The target is an EthD domain-containing protein from Agaricomycetes.

Target sequence: MTIRLLCFIKRLPGVSFEDFDHHWKNTHGRLVMTLSPIVEGRIKYIQLHCNAQSNALLQSATLPVMAYDGIAEFHAETVEEVLEMFGSKEYQEKVAFDEAALGFDRMAVQVMVGESHIPEPATK

Starting nanobody (VHH), numbered sequentially along its chain: EVQLVESGGGLVQAGGSLRLFCAASGFTISKYEMAWLRQAPGKRREWVALIYTDGRTEYADSVKDRFTISRDNAKNTVSLQMNSLKPEDTAIYFCARILGPIIDLWGQGTQVTVSS

Structure prediction before any mutation:
């Protein structure tokens, strides 16, 4: 898997982090895990959930902390595979319906695609 | 060129009705989940209605049973029938194309004003 597509997500105003986090982890994420590309191992799905205590510690140390509640991450060979999954009837039928119940702010979503690289130590 | 163009907005009295239209060009709506969102003065954009490729619909609680989203794949359009309008429905209404968890295309919006 050569690319990682990161969807930075944020809850709507009026939605508690506890409710958002619980639903995302225990309901929405499990629906995503039923999608054929993920079951077949062509796309790997990972959730990064904000750690509020740790982020608060970073802020007290004056580090600039991003204002997102989590990252939905998709690992695949190509971006096109992930986009095809998003636009599929399977996604619409199994997952998209629950996105309203999750209560994330669709307008606040930002996306980045990258490739992992683990550098080797310098030889001198 | 890929576009969404809204129309049908205007001034209407409370209790009245309006029908909004969204014309898509440069792509075929039959492959996409489509939505209407709105933004009232001083407020964030909020979800209004969503229509899936198979015709299923979802609505915000505040508009449920008053608004109906529909699609016409042959004409490449999405519409929003708005009945029993309230002053709280006053907003700019936007048509949107959904790509999985994201909105990747917006229209310019059409103003709806509901007077008391």
């Amino acid at each position: 898997m050569t690319i990682r597509l990161l969807c930075f997500i944020k809850r709507l105003p009026g939605v508690s982090f506890e409710d958002f986090d619980h639903h995302w982890k225990n309901t929405h994420g499990r629906l995503v895990m039923t999608l054929s590309p993920i079951v077949e191992g062509r796309i790997k799905y990972i959730q990064l959930h904000c750690n509020a205590q740790s982020n608060a510690l970073l802020q007290s140390a004056t580090l600039p902390v991003m204002a997102y509640d989590g990252i939905a991450e998709f690992h695949a060979e190509t971006v096109e595979e992930v986009l095809e999954m998003f636009g599929s009837k399977e996604y619409q039928e199994k997952v998209a319906f629950d996105e309203a119940a999750l209560g994330f702010d669709r307008m606040a979503v930002q996306v980045m695609v990258g490739e992992s690289h683990i550098p080797e130590p310098a030889t001198k | 060129e890929v576009q969404l163009v809204e129309s049908g907005g205007g001034l209407v009295q409370a209790g009245g009705s309006l029908r909004l239209f969204c014309a898509a060009s440069g792509f075929t709506i039959s492959k996409y989940e489509m939505a209407w969102l709105r933004q009232a003065p001083g407020k964030r954009r909020e979800w209004v209605a969503l229509i899936y490729t198979d015709g299923r619909t979802e609505y915000a609680d505040s508009v449920k049973d008053r608004f109906t989203i529909s699609r016409d794949n042959a004409k490449n359009t999405v519409s929003l029938q708005m009945n029993s309008l309230k002053p709280e429905d006053t907003a700019i209404y936007f048509c949107a194309r959904i790509l999985g968890p994201i909105i990747d295309l917006w229209g310019q919006g059409t103003q709806v004003t509901v007077s008391s």

All structures and effects on binding described here are computational predictions, and none has been measured.

The first step makes two changes in the binder's CDR3, P101→M/I102→L, and the variant probably binds the target better than the starting design. Proline touches only the target's F86, whereas the long, flexible methionine reaches C7, A72, F74, F86 and F104. Position 102 trades the target's V109 and V111 for F86, and the binder's E33 loses contact with Q92. Fuller hydrophobic packing may explain the gain, though neither change can be credited separately. Both are kept, and this design becomes the parent for the next step.

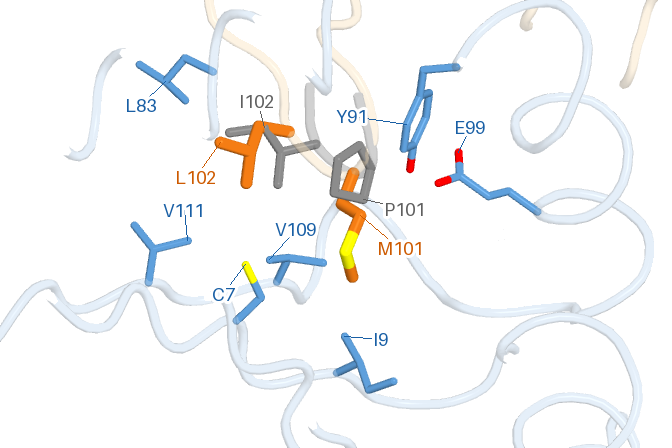
P101→M/I102→L near the target's C7, Y91, V109 and V111, with old side chains in gray, new ones in orange and target residues in blue. The close-ups each come from a single predicted structure, whose polar contacts are dashed; the discussion ignores those that don't recur across predictions.

Introducing T53→K/L102→H sharply lowers the predicted affinity, and the complex can no longer be modelled reliably. In the parent, T53 of CDR2 only grazes the target's Q92, while L102 rests against F86. A polar histidine may be a poor partner for that phenyl ring, but the long, charged lysine could equally be responsible. The parent is retained.

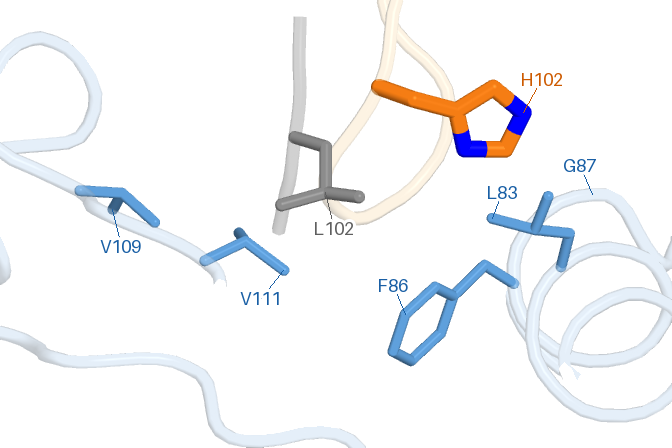
L102→H beside the target's L83, F86, V109 and V111.

The computed affinity of E33→P/M101→P comes out ahead of the parent's. In CDR1, E33 forms a salt bridge with the target's R106 but also lies near the like-charged E99. Proline gives up both interactions and packs against Q92. The restored P101 keeps only F86 and F104 of methionine's partners, while the binder's Y52, T53 and L102 gain contacts with A96, Q92 and V111, respectively. Relief of charge repulsion may contribute, although the changes are not tested apart. Both are carried forward.

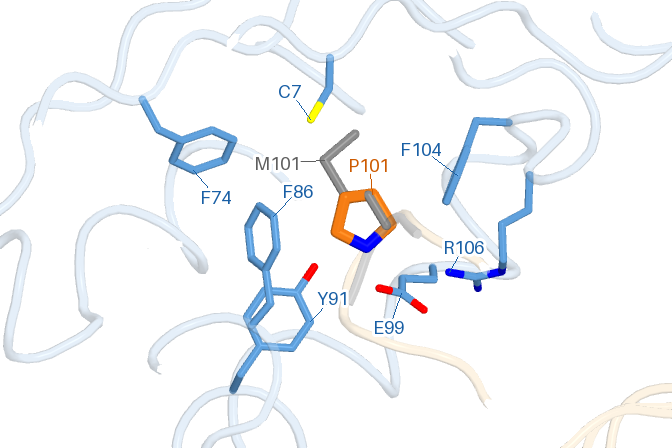
M101→P among the target's C7, F74, F86, F104 and R106.

For T53→R/L99→F, predicted binding is judged far worse, and no dependable complex emerges. The parent's T53 lies against the target's Q92, and its L99, in CDR3, against the helical residues L83 and F86. Both replacements are bulkier and might crowd these contacts, but their effects cannot be separated. Neither is adopted.

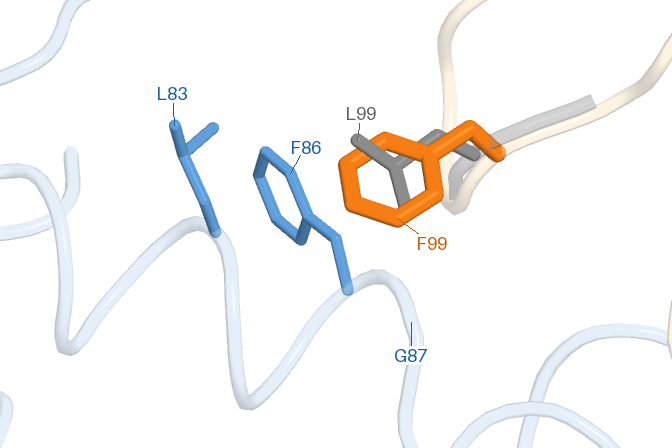
L99→F next to the target's L83, F86 and G87.

With I103→F, the prediction shows no real movement in binding. Isoleucine at this CDR3 position leans on the target's R106, and the larger ring extends to M107 as well. Meanwhile, the binder's L102 gains V109 but loses F86. The position appears to accommodate either hydrophobic side chain, with contacts redistributed to no net benefit, and the parent keeps isoleucine.

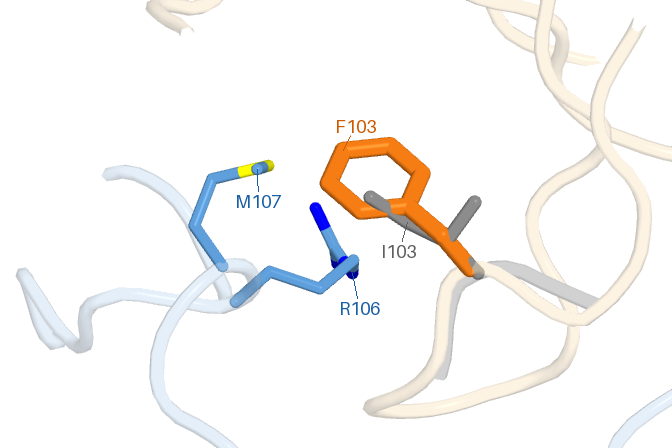
I103→F alongside the target's R106 and M107.

The L99→V/G100→W variant probably binds much worse, and its placement on the target is unresolved. In the parent, L99 contacts the target's L83 and F86, and G100 hydrogen-bonds to R106 through its backbone. Valine shortens the reach of the first position, while tryptophan puts the largest side chain where there was none. Either could disturb the seating of CDR3, and the pair is dropped.

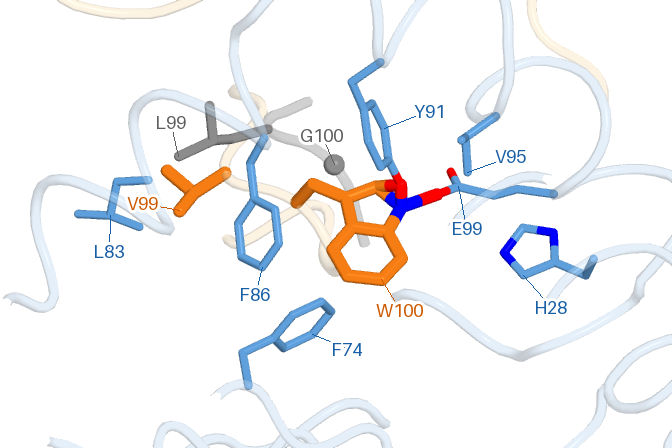
L99→V/G100→W amid the target's F74, L83, F86, Y91 and E99.

Introducing K31→D leaves the expected affinity about where it was. Lysine and aspartate alike make only glancing contact with the target's G87 and Q92. Indifference to a charge reversal suggests that this CDR1 position lies at the margin of the interface. The parent continues with K31.

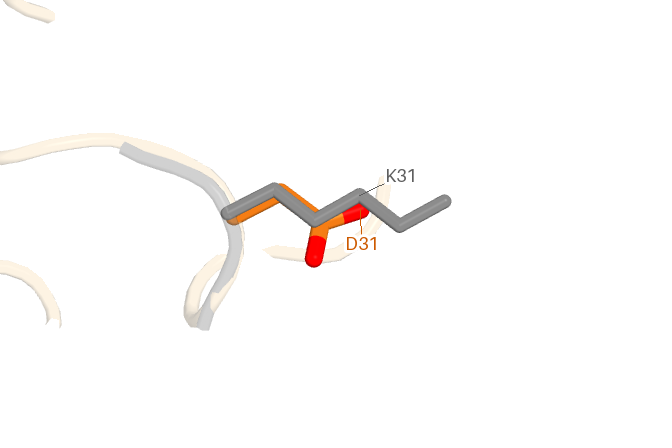
K31→D, with no target residue close enough to be drawn.

Set against the parent, I98→Y/L102→W comes out far behind in predicted affinity and yields no trustworthy binding pose. The parent's I98, in CDR3, packs against the target's R106, and L102 against F86 and V111. Two large aromatic groups may exceed the room available to these aliphatic residues, though one alone might be enough to cause the loss. Both changes are discarded.

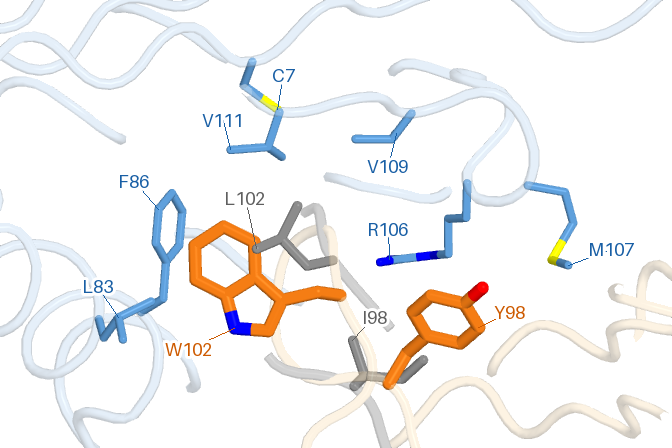
I98→Y/L102→W near the target's F86, R106, M107, V109 and V111.

The K31→D/T53→V variant is judged equivalent to the parent in computed binding. D31 just brushes the target's G87, and valine preserves threonine's contact with Q92, although the binder's Y52 loses A96. Valine has nearly the shape of threonine without its hydroxyl, so compact shape may matter more than hydrogen bonding at position 53. The parent is unchanged.

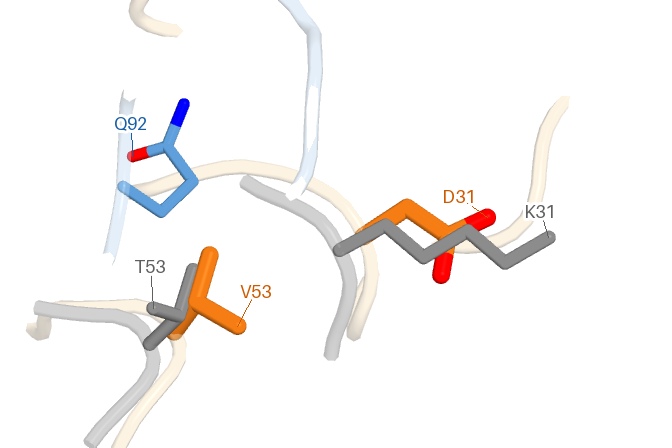
K31→D/T53→V, with the target's Q92.

For K31→D/P33→G, the predicted direction of binding is downward. D31 again skims the target's G87, but glycine scarcely reaches Q92, against which proline packs. A new hydrogen bond between the backbones of the binder's G100 and the target's F86 does not compensate. Since K31→D alone is neutral in this parent, the loss probably comes from removing proline's ring, which supplies both contact and backbone restraint. P33 and K31 stay.

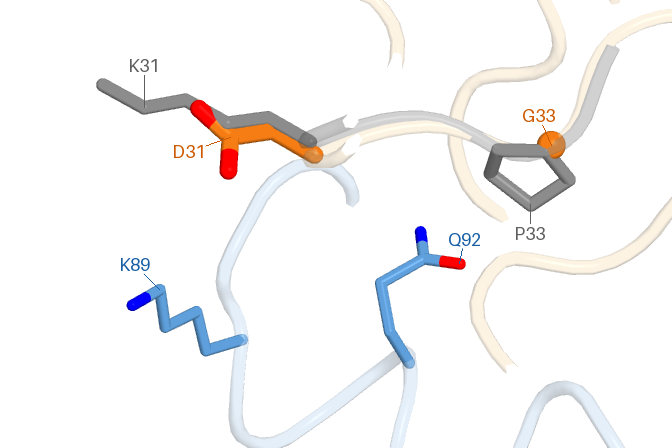
K31→D/P33→G near the target's K89 and Q92.

The L99→I variant probably binds far worse, despite the conservative nature of the change. Isoleucine keeps leucine's contacts with the target's L83 and F86 and adds G87, so the contacts do not explain the loss. Branching next to the backbone may suit the loop poorly, a possibility consistent with the earlier valine-containing pair. Leucine is retained.

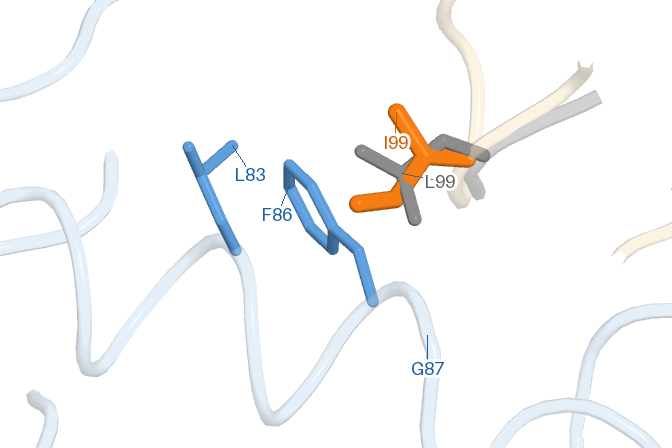
L99→I against the target's L83, F86 and G87.

Introducing L99→Y/L102→F lowers the modelled affinity. Tyrosine maintains contact with the target's L83 and F86, adds G87 and hydrogen-bonds to the backbone of L83. Phenylalanine retains F86 and V111 and also reaches C7 and V109. The broader contact brings no advantage, perhaps because the rigid rings fit less comfortably than the two leucines, which remain in the parent.

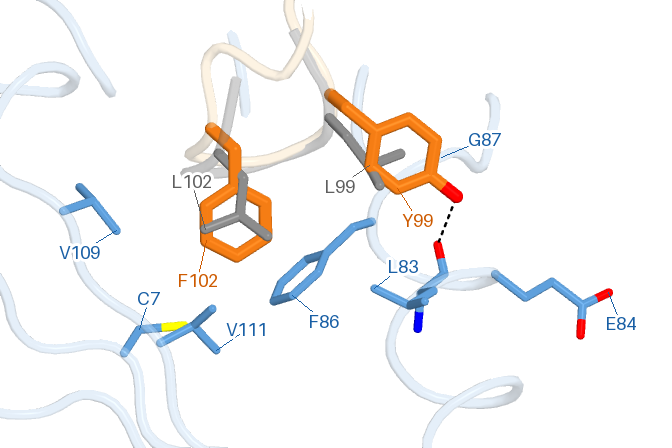
L99→Y/L102→F among the target's C7, L83, F86, G87, V109 and V111.

The predicted affinity of Y32→L comes out ahead of the parent's. Tyrosine at this CDR1 position has no persistent contact with the target, whereas leucine settles against G87, and the binder's Y52 gains contact with F97. A glycine leaves the surface of a helix exposed, and leucine plausibly covers that spot more readily than tyrosine does. The change is carried into the new parent.

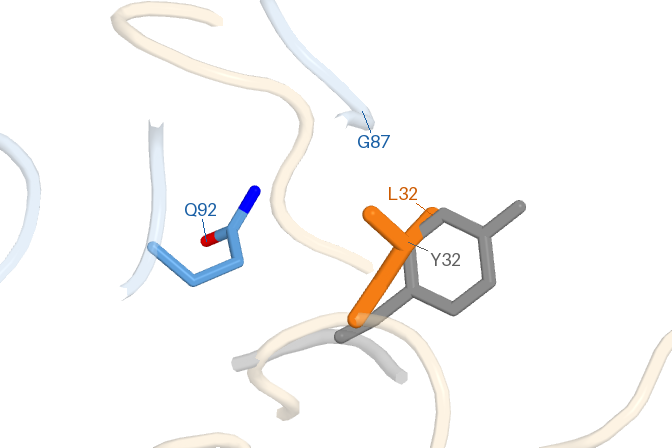
Y32→L beside the target's G87 and Q92.

With L99→S, computed binding is judged worse. Serine gives up the packing against the target's L83 and F86 and instead hydrogen-bonds to the backbone of G87, while the binder's G100 gains a backbone-to-backbone bond with F86. These polar interactions apparently cannot replace leucine's nonpolar contact. Yet isoleucine fares worse still in its own comparison, so hydrophobicity alone does not define what the position needs. L99 is kept.

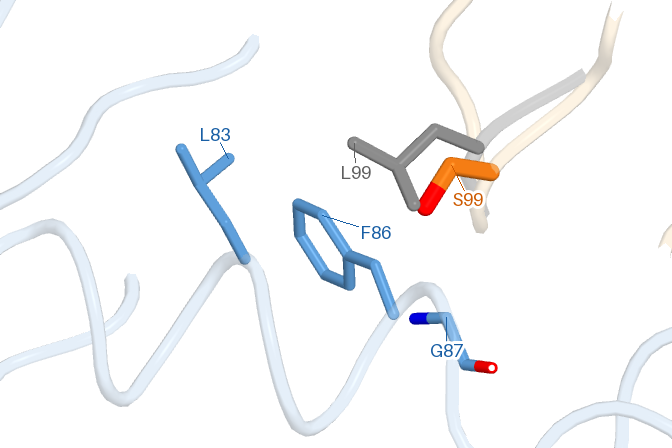
L99→S facing the target's L83, F86 and G87.

The prediction for I98→L/L99→E points steeply downward. L98 contacts the target's R106 just as isoleucine does, and the binder's E99 lies against L83, F86 and G87. The backbone of G100 loses its hydrogen bond to R106 and forms one with the backbone of F86. Placing a carboxylate on a nonpolar patch is a likely cost, although the change at position 98 may contribute. The parent stands.

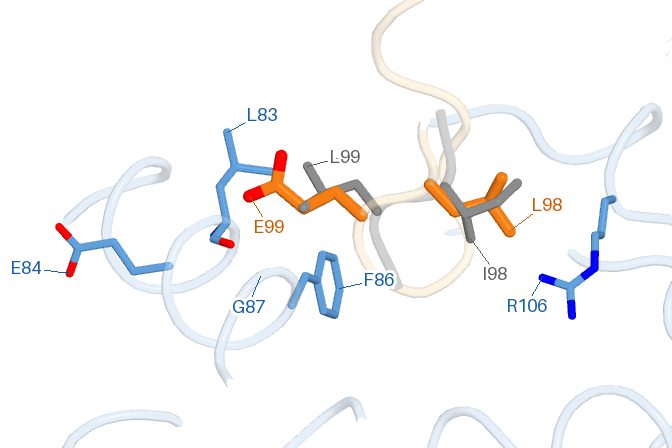
I98→L/L99→E near the target's L83, E84, F86, G87 and R106.

The P101→K variant probably binds about as well as the parent. Lysine loses proline's contact with the target's F86 but keeps F104, packs against and hydrogen-bonds to H28, and forms a salt bridge with the target's E99. The framework residue W106 loses contact with M107. The new polar interactions seem only to balance the lost packing and the cost of shielding a charge from water, and proline stays.

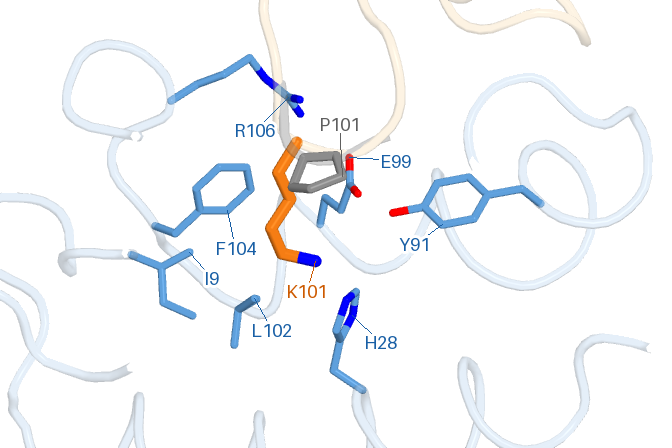
P101→K among the target's H28, Y91, E99 and F104.

Introducing R56→K/L99→Y reduces the expected affinity. In CDR2, arginine lies against the target's F97, which lysine hardly touches, perhaps because it lacks the flat guanidinium group that suits an aromatic ring. Y99 again contacts L83, F86 and G87 and bonds to the backbone of L83, while the binder's W106 loses M107. Both pairs containing Y99 fall behind, which casts suspicion on tyrosine without isolating it. Neither change is kept.

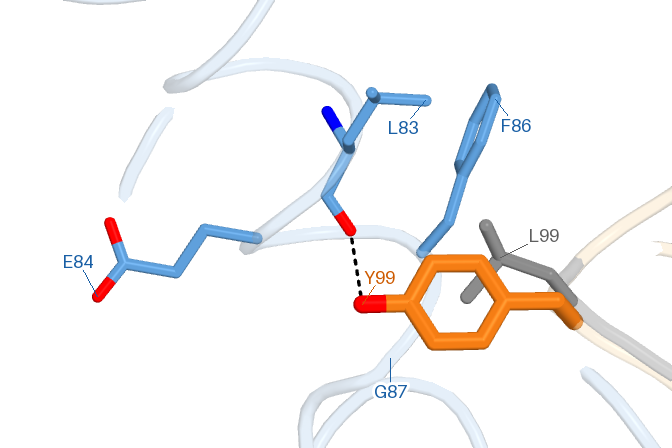
L99→Y beside the target's L83, E84, F86 and G87.

In computed affinity, G100→M/P101→E falls far behind the parent, with no credible arrangement of the complex. The pair replaces the glycine whose backbone bonds to the target's R106 and the proline that contacts F86 and F104. Methionine may crowd the loop, as tryptophan may have done earlier, and glutamate could be repelled by the target's E99, with which lysine pairs. The parent is again retained.

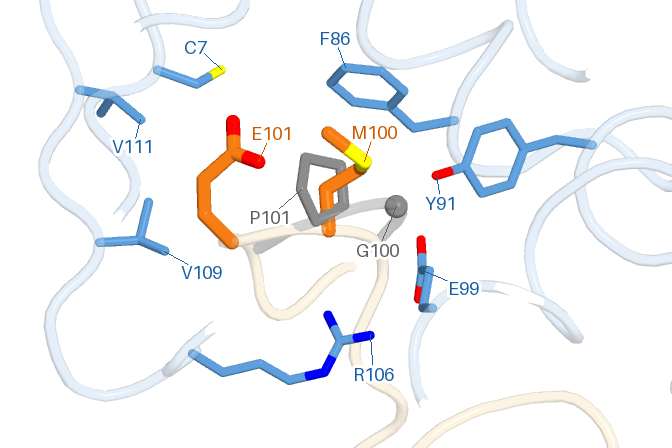
G100→M/P101→E amid the target's C7, F86, Y91, E99 and R106.

Predicted binding of P33→T/P101→L is judged much worse. Threonine replaces proline's packing against the target's Q92 with a hydrogen bond. Leucine keeps F104 and reaches C7 but loses F86, and the binder's W106 no longer contacts M107. Removing both prolines may loosen two loops at once, but position 101 tolerates methionine and lysine, so proline is not indispensable there. The cause remains unassigned, and neither change is adopted.

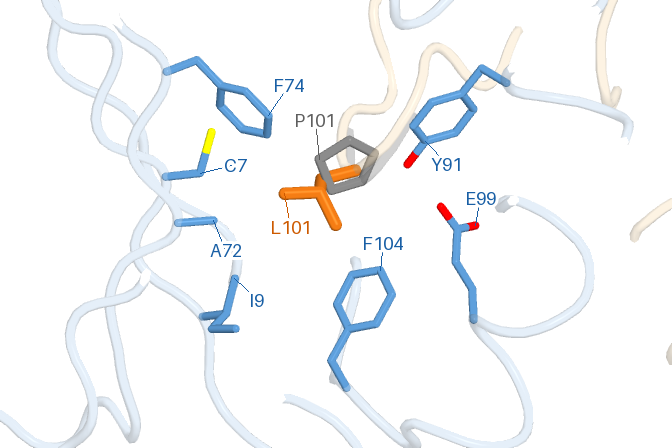
P101→L near the target's C7, F74, Y91 and F104.

The best design overall is therefore the one obtained with Y32→L, which differs from the start by Y32→L/E33→P/I102→L. It is predicted to bind far better than the starting nanobody, with moderate confidence in the modelled interface.

Final sequence: EVQLVESGGGLVQAGGSLRLFCAASGFTISKLPMAWLRQAPGKRREWVALIYTDGRTEYADSVKDRFTISRDNAKNTVSLQMNSLKPEDTAIYFCARILGPLIDLWGQGTQVTVSS

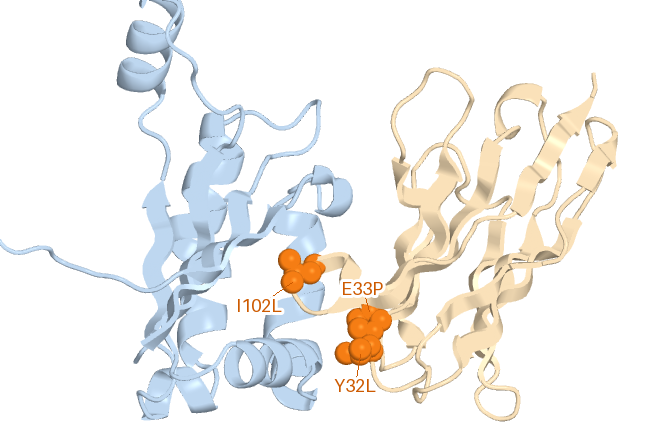
The whole final complex, with the target in pale blue, the binder in pale orange and the side chains that differ from the start as orange spheres.

For this target, the predictions favor a binder that lays modestly sized, mostly nonpolar side chains against the helical surface running from L83 to F97 and against R106 and M107. CDR3 carries much of the interface. Leucine at position 99, on the target's L83 and F86, is preferred to every alternative tried, including its isomer. Glycine at 100 bonds to R106 through its backbone, proline at 101 meets F86 and F104, and leucine at 102 adds to the contact with F86. Isoleucines at 98 and 103 rest on R106. Around this core, CDR1 is best served by leucine at 32 over the target's G87 and proline at 33 against Q92. CDR2 supplies a compact threonine or valine at 53 for Q92, Y52 for A96 and F97, and R56 for F97, while the framework residues L37, R45 and W106 cover M107.

The predictions allow some latitude in the binder, accepting aspartate at 31, lysine at 101 and phenylalanine at 103. They disfavor replacing L99 or reducing P33 to glycine. On the weaker evidence of paired changes, they also argue against long basic residues at 53, bulky side chains at 100, aromatic rings at 98 or 102, and acidic residues at 33 or 101, near the target's E99. Extra contacts and hydrogen bonds often bring no predicted gain here, and a comfortable fit of the loops appears to matter more.